# Reading the interface of a minibinder for a DUF3601 protein

The starting design is an 80-residue minibinder that rests its third helix and the following loop against the target, a DUF3601 domain-containing protein. Its second helix lies beside a tryptophan and a histidine of the target. All structures and binding changes here come from a computer model, not from measurement.

Target sequence: MTGPYEQGHWTAHGLKPHYHHLKQGERYIVSRPFTDYDGVNHPIGEQWRFLGYNYVPWHDGLSLFVSFDDQYEWHIRLCNIPEEQKDLIDTLDRYLAKVG

Starting design: SSLTEKEKQLIEELKKIIKEAGKIPALFSAVKDTLKALGLAKTKAGKMILGMLWEAFFNKDAKIQAMKDFIYIIEKEAAQ

Mutations are always in the binder, and target residues are marked as such.

## The third helix and its neighbours

Trial 1 makes K32V/W54S/F57V. K32 hydrogen-bonds to target W58 and H59, and F57 rests on target V56, P57 and W58. W54 lies among target Y37, V56, H59, G61, L62, R77 and L78, and hydrogen-bonds to target S63. How do these mutations change affinity? They are predicted to lower it. No reliable pose emerges, but the smaller side chains plausibly leave target surface uncovered.

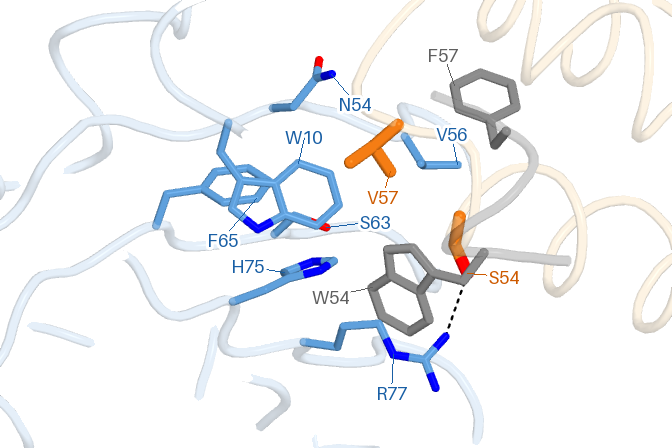
W54S and F57V near target V56, S63 and R77, with old side chains gray, new ones orange and target residues blue. These views use one predicted model apiece and draw its polar contacts as dashes; the text counts only contacts that most of the models share.

Trial 2 makes L53S/W54Y/E55D. Flanking W54, L53 leans on target W58, while E55 touches target W10 and hydrogen-bonds to target Y5. True or false: this variant would outperform the current lead, still the starting design? False, it is expected to underperform. Its placement is uncertain, though shorter side chains may fall short of their partners.

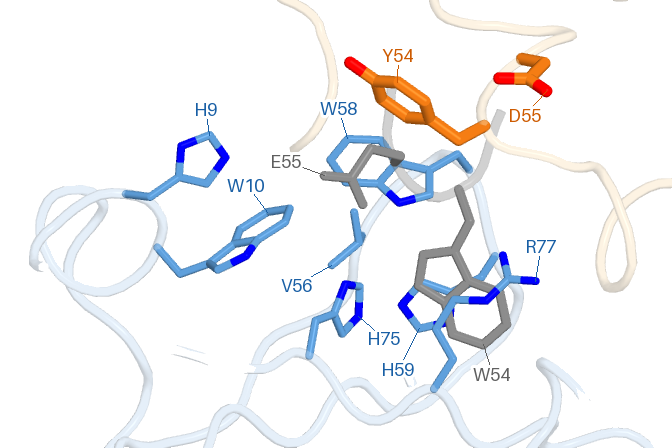
W54Y and E55D near target W10, V56 and R77.

Trial 3 makes K47E/E55R/F58L. K47 touches target Y37 and forms a salt bridge with target E84, E55 bonds to target Y5, and F58 meets target W10, N54, V56 and S63. Does recognition improve? No, predicted recognition worsens. With no dependable pose, the charge reversals and the lost ring all remain suspects.

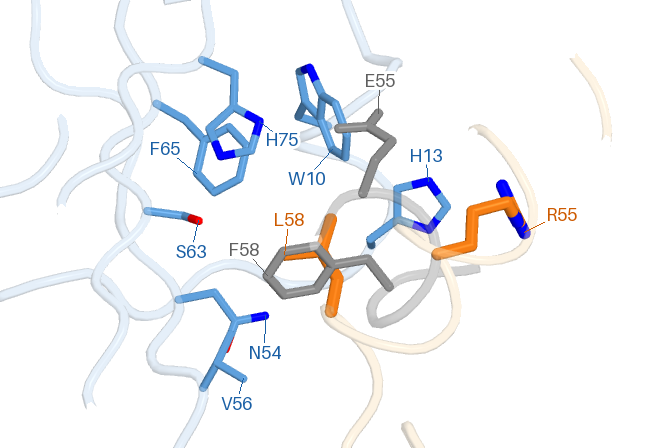
F58L and E55R near target W10, N54 and V56.

Trial 4 makes G51D/W54R/F57H. The G51 backbone hydrogen-bonds to target R77, and W54 and F57 both cover target V56. Compared with the current lead, has binding improved? No, modelled binding has declined. The new contacts are unknown, but arginine may be a poor substitute for a broad, mostly nonpolar ring.

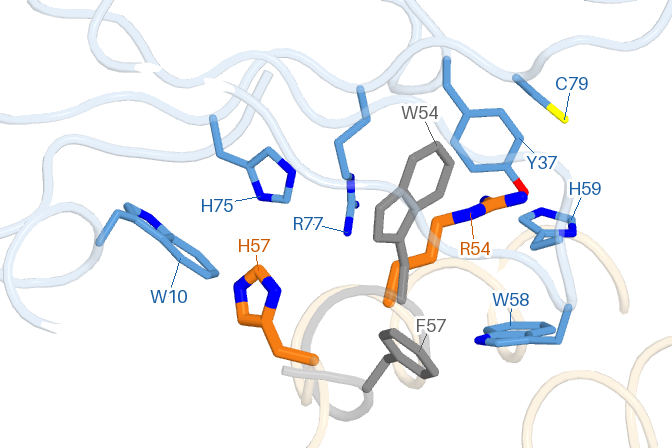
W54R and F57H, overlaid on the earlier design's pose, near target Y37, W58 and R77.

Trial 5 makes W54L/F57V/F58M, replacing the aromatic side chains gathered around target V56. Would you regret ordering it? Probably, since computed binding gets worse. The model cannot place it reliably. All the replacements are hydrophobic, which suggests that size and shape matter as well as greasiness.

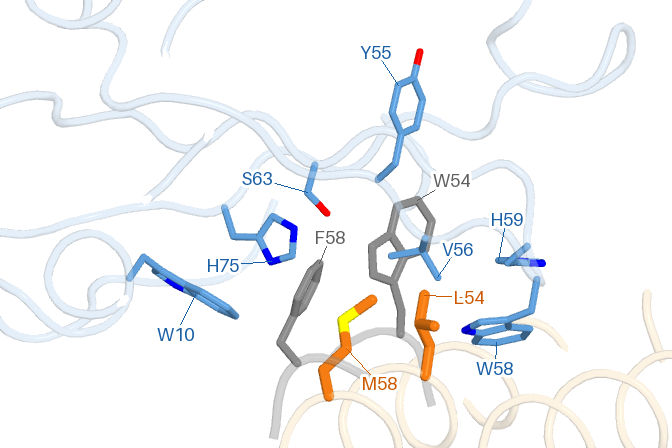
W54L and F58M, overlaid on the earlier design's pose, near target W10, V56 and S63.

Trial 6 makes K32H/E55I/F58L. K32 bonds to target W58 and H59, while E55 and F58 share target W10. What happens to affinity? It is predicted to fall. The pose is unresolved, but keeping W54 is apparently not enough when these other positions change.

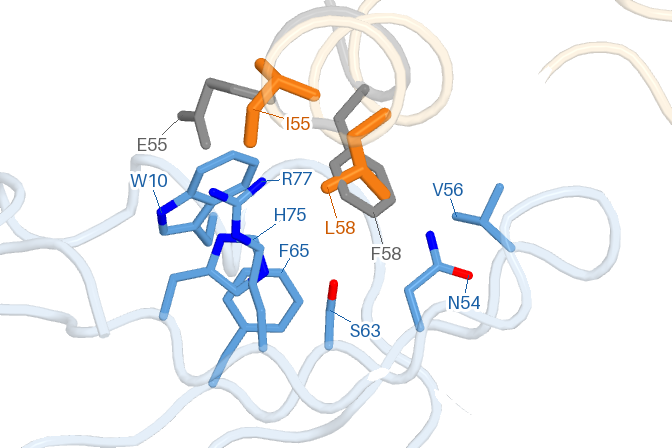
F58L and E55I near target W10, N54 and S63.

Trial 7 makes K32R/L50K/W54Y. K32 and L50 both lie against target W58 and H59, and W54 also reaches that histidine. True or false: this variant would beat the current lead? False, it is expected to bind less well. No clear pose explains why, though a charge at 50 or a smaller ring at 54 could disturb the packing.

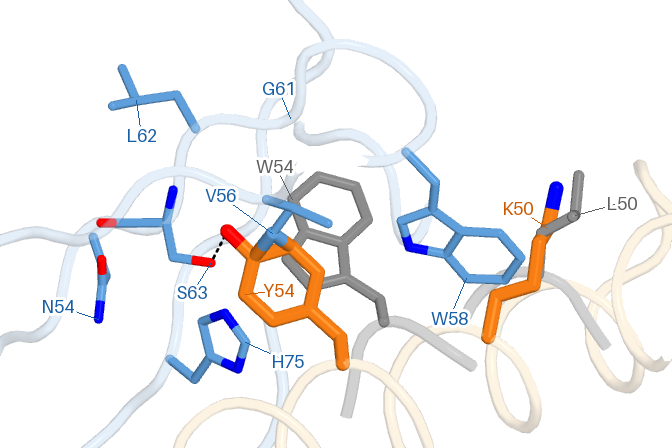
W54Y and L50K near target W58, G61 and S63.

## Where the third helix meets the loop

Trial 8 makes A26D/E55Q/F57Q. A26, in an earlier loop, has no lasting target contact. E55 meets target Y5 and W10, and F57 covers target V56, P57 and W58. Do these mutations improve recognition? Yes, predicted recognition improves, and this variant becomes the current lead.

Q55 hydrogen-bonds to target T2, Y5 and H75 and rests against target R77. Q57 hydrogen-bonds to target N54 and S63 while still touching target V56, and D26 has no steady partner. F58 gains target H13, L15 and F65, whereas K42 and K47 lose their contacts. Glutamine can both donate and accept hydrogen bonds, which may suit these polar partners, although no single mutation can be credited.

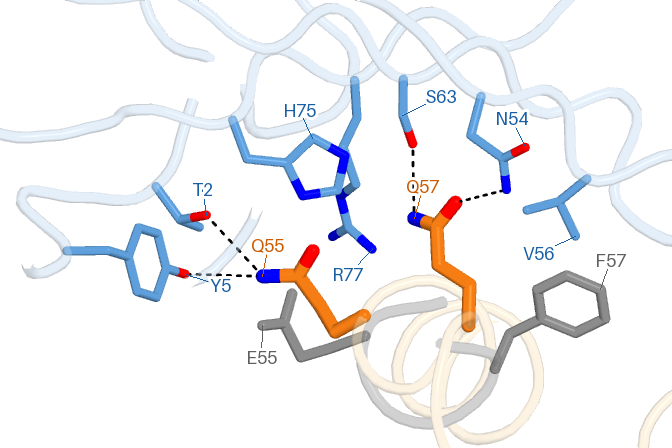
E55Q and F57Q near target T2, Y5, N54, S63 and H75.

Trial 9 makes S29R/G51Q/W54I. S29 has no regular partner, G51 bonds to target R77, and W54 occupies its site beside target G61 and L62. Is binding better than in the current lead? No, modelled binding has declined sharply. There is no trustworthy pose, but isoleucine can supply neither tryptophan's flat surface nor its hydrogen bond to target S63.

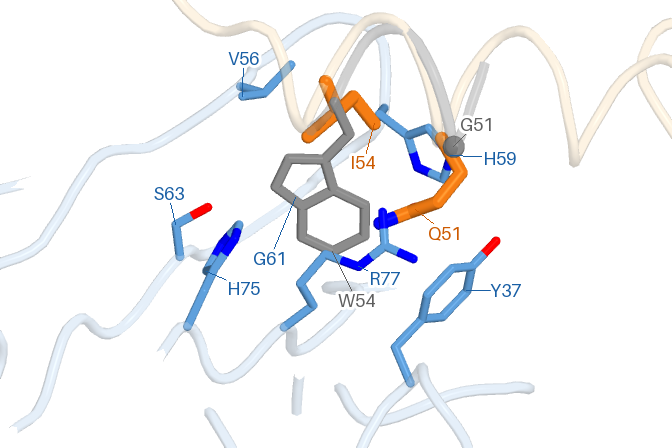
W54I and G51Q, overlaid on the earlier design's pose, near target G61, S63 and R77.

## Across the second and third helices

Trial 10 makes D26T/L50Y/Q55I. D26 has no stable contact, L50 now only grazes target H59, and Q55 bonds to target T2, Y5 and H75. Is this an order you would regret? No, it is predicted to improve binding, and it becomes the current lead.

T26 has no steady contact either, and Y50 brushes target Y37, V56, P57, D60 and G61. I55 stays against target R77 but gives up the hydrogen bonds. F28, S29 and K32 gain target P57, while F28 leaves target W58, K32 loses its bond to that residue's backbone, and W54 leaves target H59. New packing by the second helix may offset the losses, but the contacts do not clearly explain the gain.

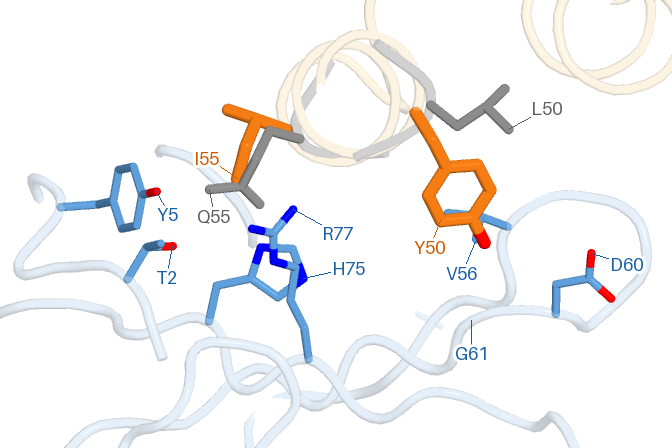
Q55I and L50Y near target Y5, D60, H75 and R77.

Trial 11 makes K32L/G51Q/I55M. K32 now touches target P57 and W58 and forms a salt bridge with target D60, while G51 and I55 meet target R77. How does affinity respond? It is predicted to drop steeply. The binder's position is uncertain; losing the salt bridge or crowding position 51 could be responsible.

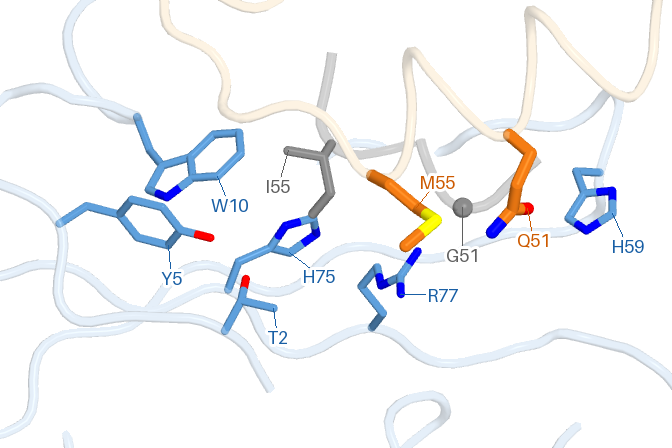
I55M and G51Q near target H59, H75 and R77.

Trial 12 makes F28G/Y50L/I55Q. F28 sits on target V56 and P57, Y50 skims the surface around target G61, and I55 touches target R77. True or false: this variant would outperform the current lead? True, it is expected to bind better, and all three mutations are carried forward.

L50 settles against target W58, which G28 only grazes, and Q55 recovers its bonds to target T2, Y5 and H75. K32 again bonds to the backbone of target W58, and W54 regains target H59. The second helix lets go of target P57 and D60. The restored contacts may help, yet this design differs from the trial 8 variant only by D26T/F28G, so its predicted edge over that variant rests on one or both of those mutations.

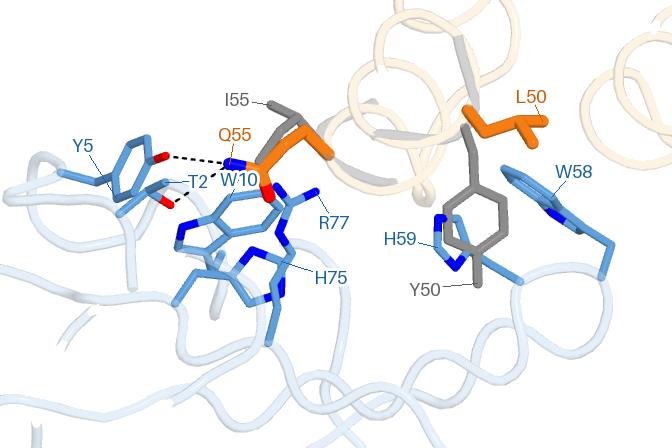
I55Q and Y50L near target T2, Y5, W58 and H75.

Trial 13 makes G28R/S29L/W54F. G28 and S29 lightly touch target W58, and the W54 site now includes target C79. Does this confer better recognition? No, computed recognition is far worse. No firm pose is available. Phenylalanine lacks tryptophan's hydrogen-bond donor, though added bulk on the second helix could also be to blame.

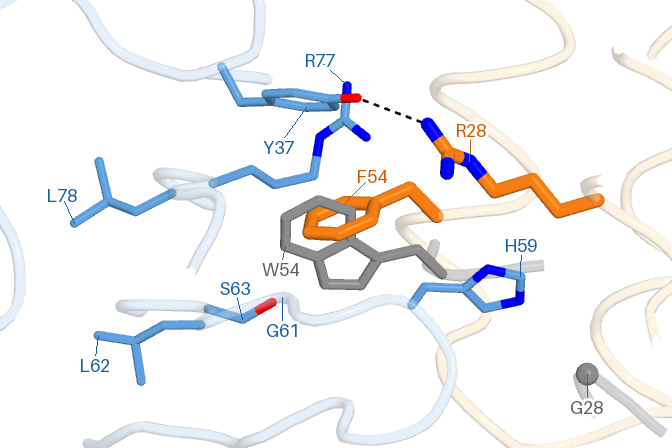
W54F and G28R near target Y37, L62, S63 and L78.

## The helix face beside target R77

Trial 14 makes S29L/G51L/Q55L. S29 brushes target W58, G51 bonds to target R77, and Q55 bonds to target T2, Y5 and H75. Has binding improved over the current lead? No, predicted binding has declined.

L29 meets target P57 and W58, L51 adds target Y37 while keeping its backbone bond, and L55 retains only target R77. K32 loses its bond to the backbone of target W58. The extra packing may not repay the missing hydrogen bonds, although trial 10 tolerates similar losses.

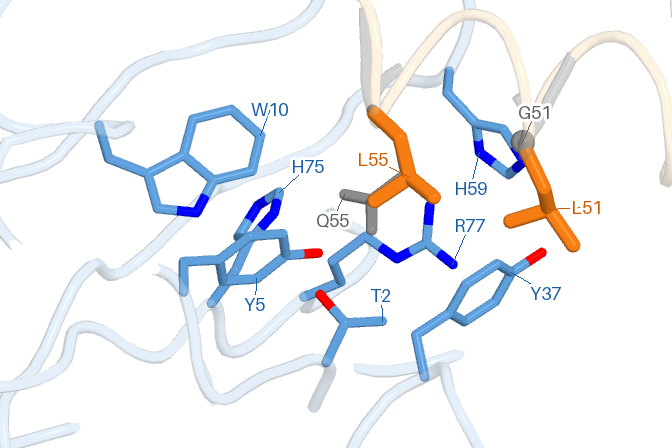
Q55L and G51L near target Y5, Y37, H75 and R77.

Trial 15 makes G51D/Q55D/F58M. G51 and Q55 both contact target R77, and F58 nestles among target W10, H13, L15, N54 and F65. Would ordering it bring regret? Probably, as modelled binding gets much worse.

D51 adds hydrogen bonds to target Y37 and H59, and D55 trades the glutamine's bonds for a salt bridge with target R77. M58 shifts to target V56 and W58, Q57 moves onto target W10 and F65, and K32 loses its bond to target W58. The new polar contacts seem unable to make up for the lost bonds and rearranged loop.

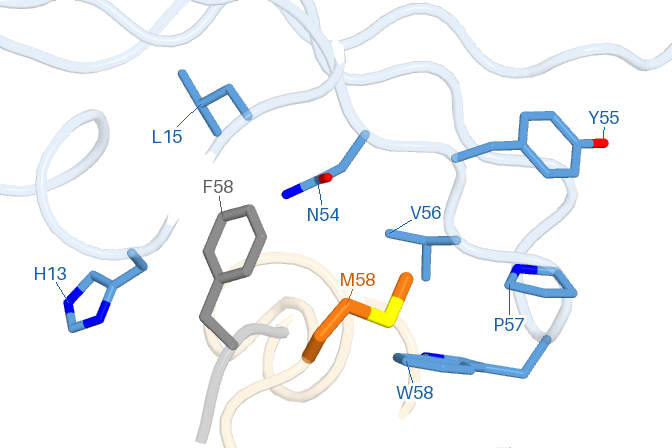
F58M near target H13, L15, V56 and W58.

Trial 16 makes L50A/W54Y/F58L. L50 rests on target W58, W54 spans the site around target L62 and S63, and F58 covers the patch around target W10 and F65. How does affinity change? It is predicted to fall a long way. The pose is unsettled, but every replacement is smaller, so lost packing is a reasonable guess.

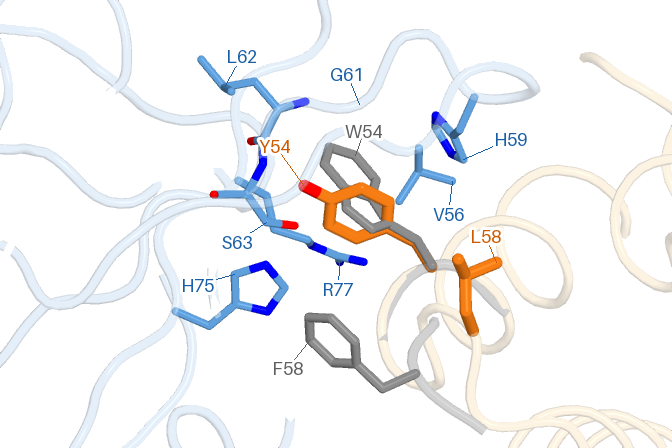
W54Y and F58L, overlaid on the earlier design's pose, near target V56, L62 and S63.

## The whole interface

The best design overall comes from trial 12. It carries A26T/F28G/E55Q/F57Q relative to the start, is predicted to bind far better, and has a confidently modelled interface.

Final design: SSLTEKEKQLIEELKKIIKEAGKIPTLGSAVKDTLKALGLAKTKAGKMILGMLWQAQFNKDAKIQAMKDFIYIIEKEAAQ

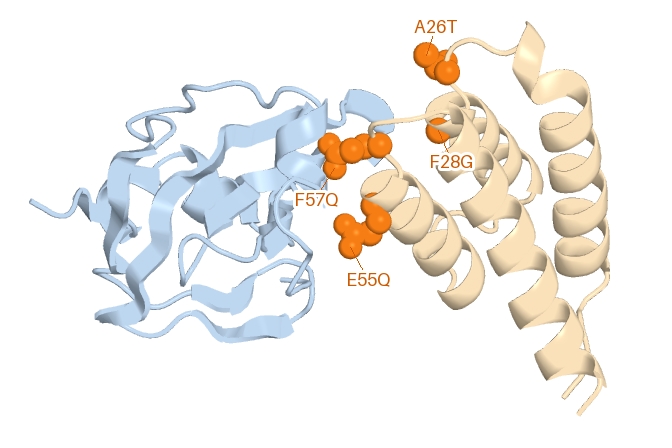
The final complex, with the target pale blue, the binder pale orange and side chains that differ from the start as orange spheres.

The predictions favor tryptophan at binder position 54, packed broadly and hydrogen-bonded to target S63, phenylalanine at 58 against the patch around target W10 and F65, and glycine at 51 beside target R77. Every variant that replaces one of these fares worse, though always alongside other mutations.

Around that core, they favor leucines at 50 and 53 against target W58, with lysine at 32 bonding to its backbone. Glutamine at 57 suits target N54 and S63, and glutamine at 55 suits target T2, Y5 and H75. There is some latitude, since one improved variant carries Y50 and I55, and position 28 needs no ring.

The predictions argue against shrinking the aromatics at 54 and 58, adding a side chain at 51, replacing K32, or shortening residue 55 to aspartate, even when that offers a salt bridge.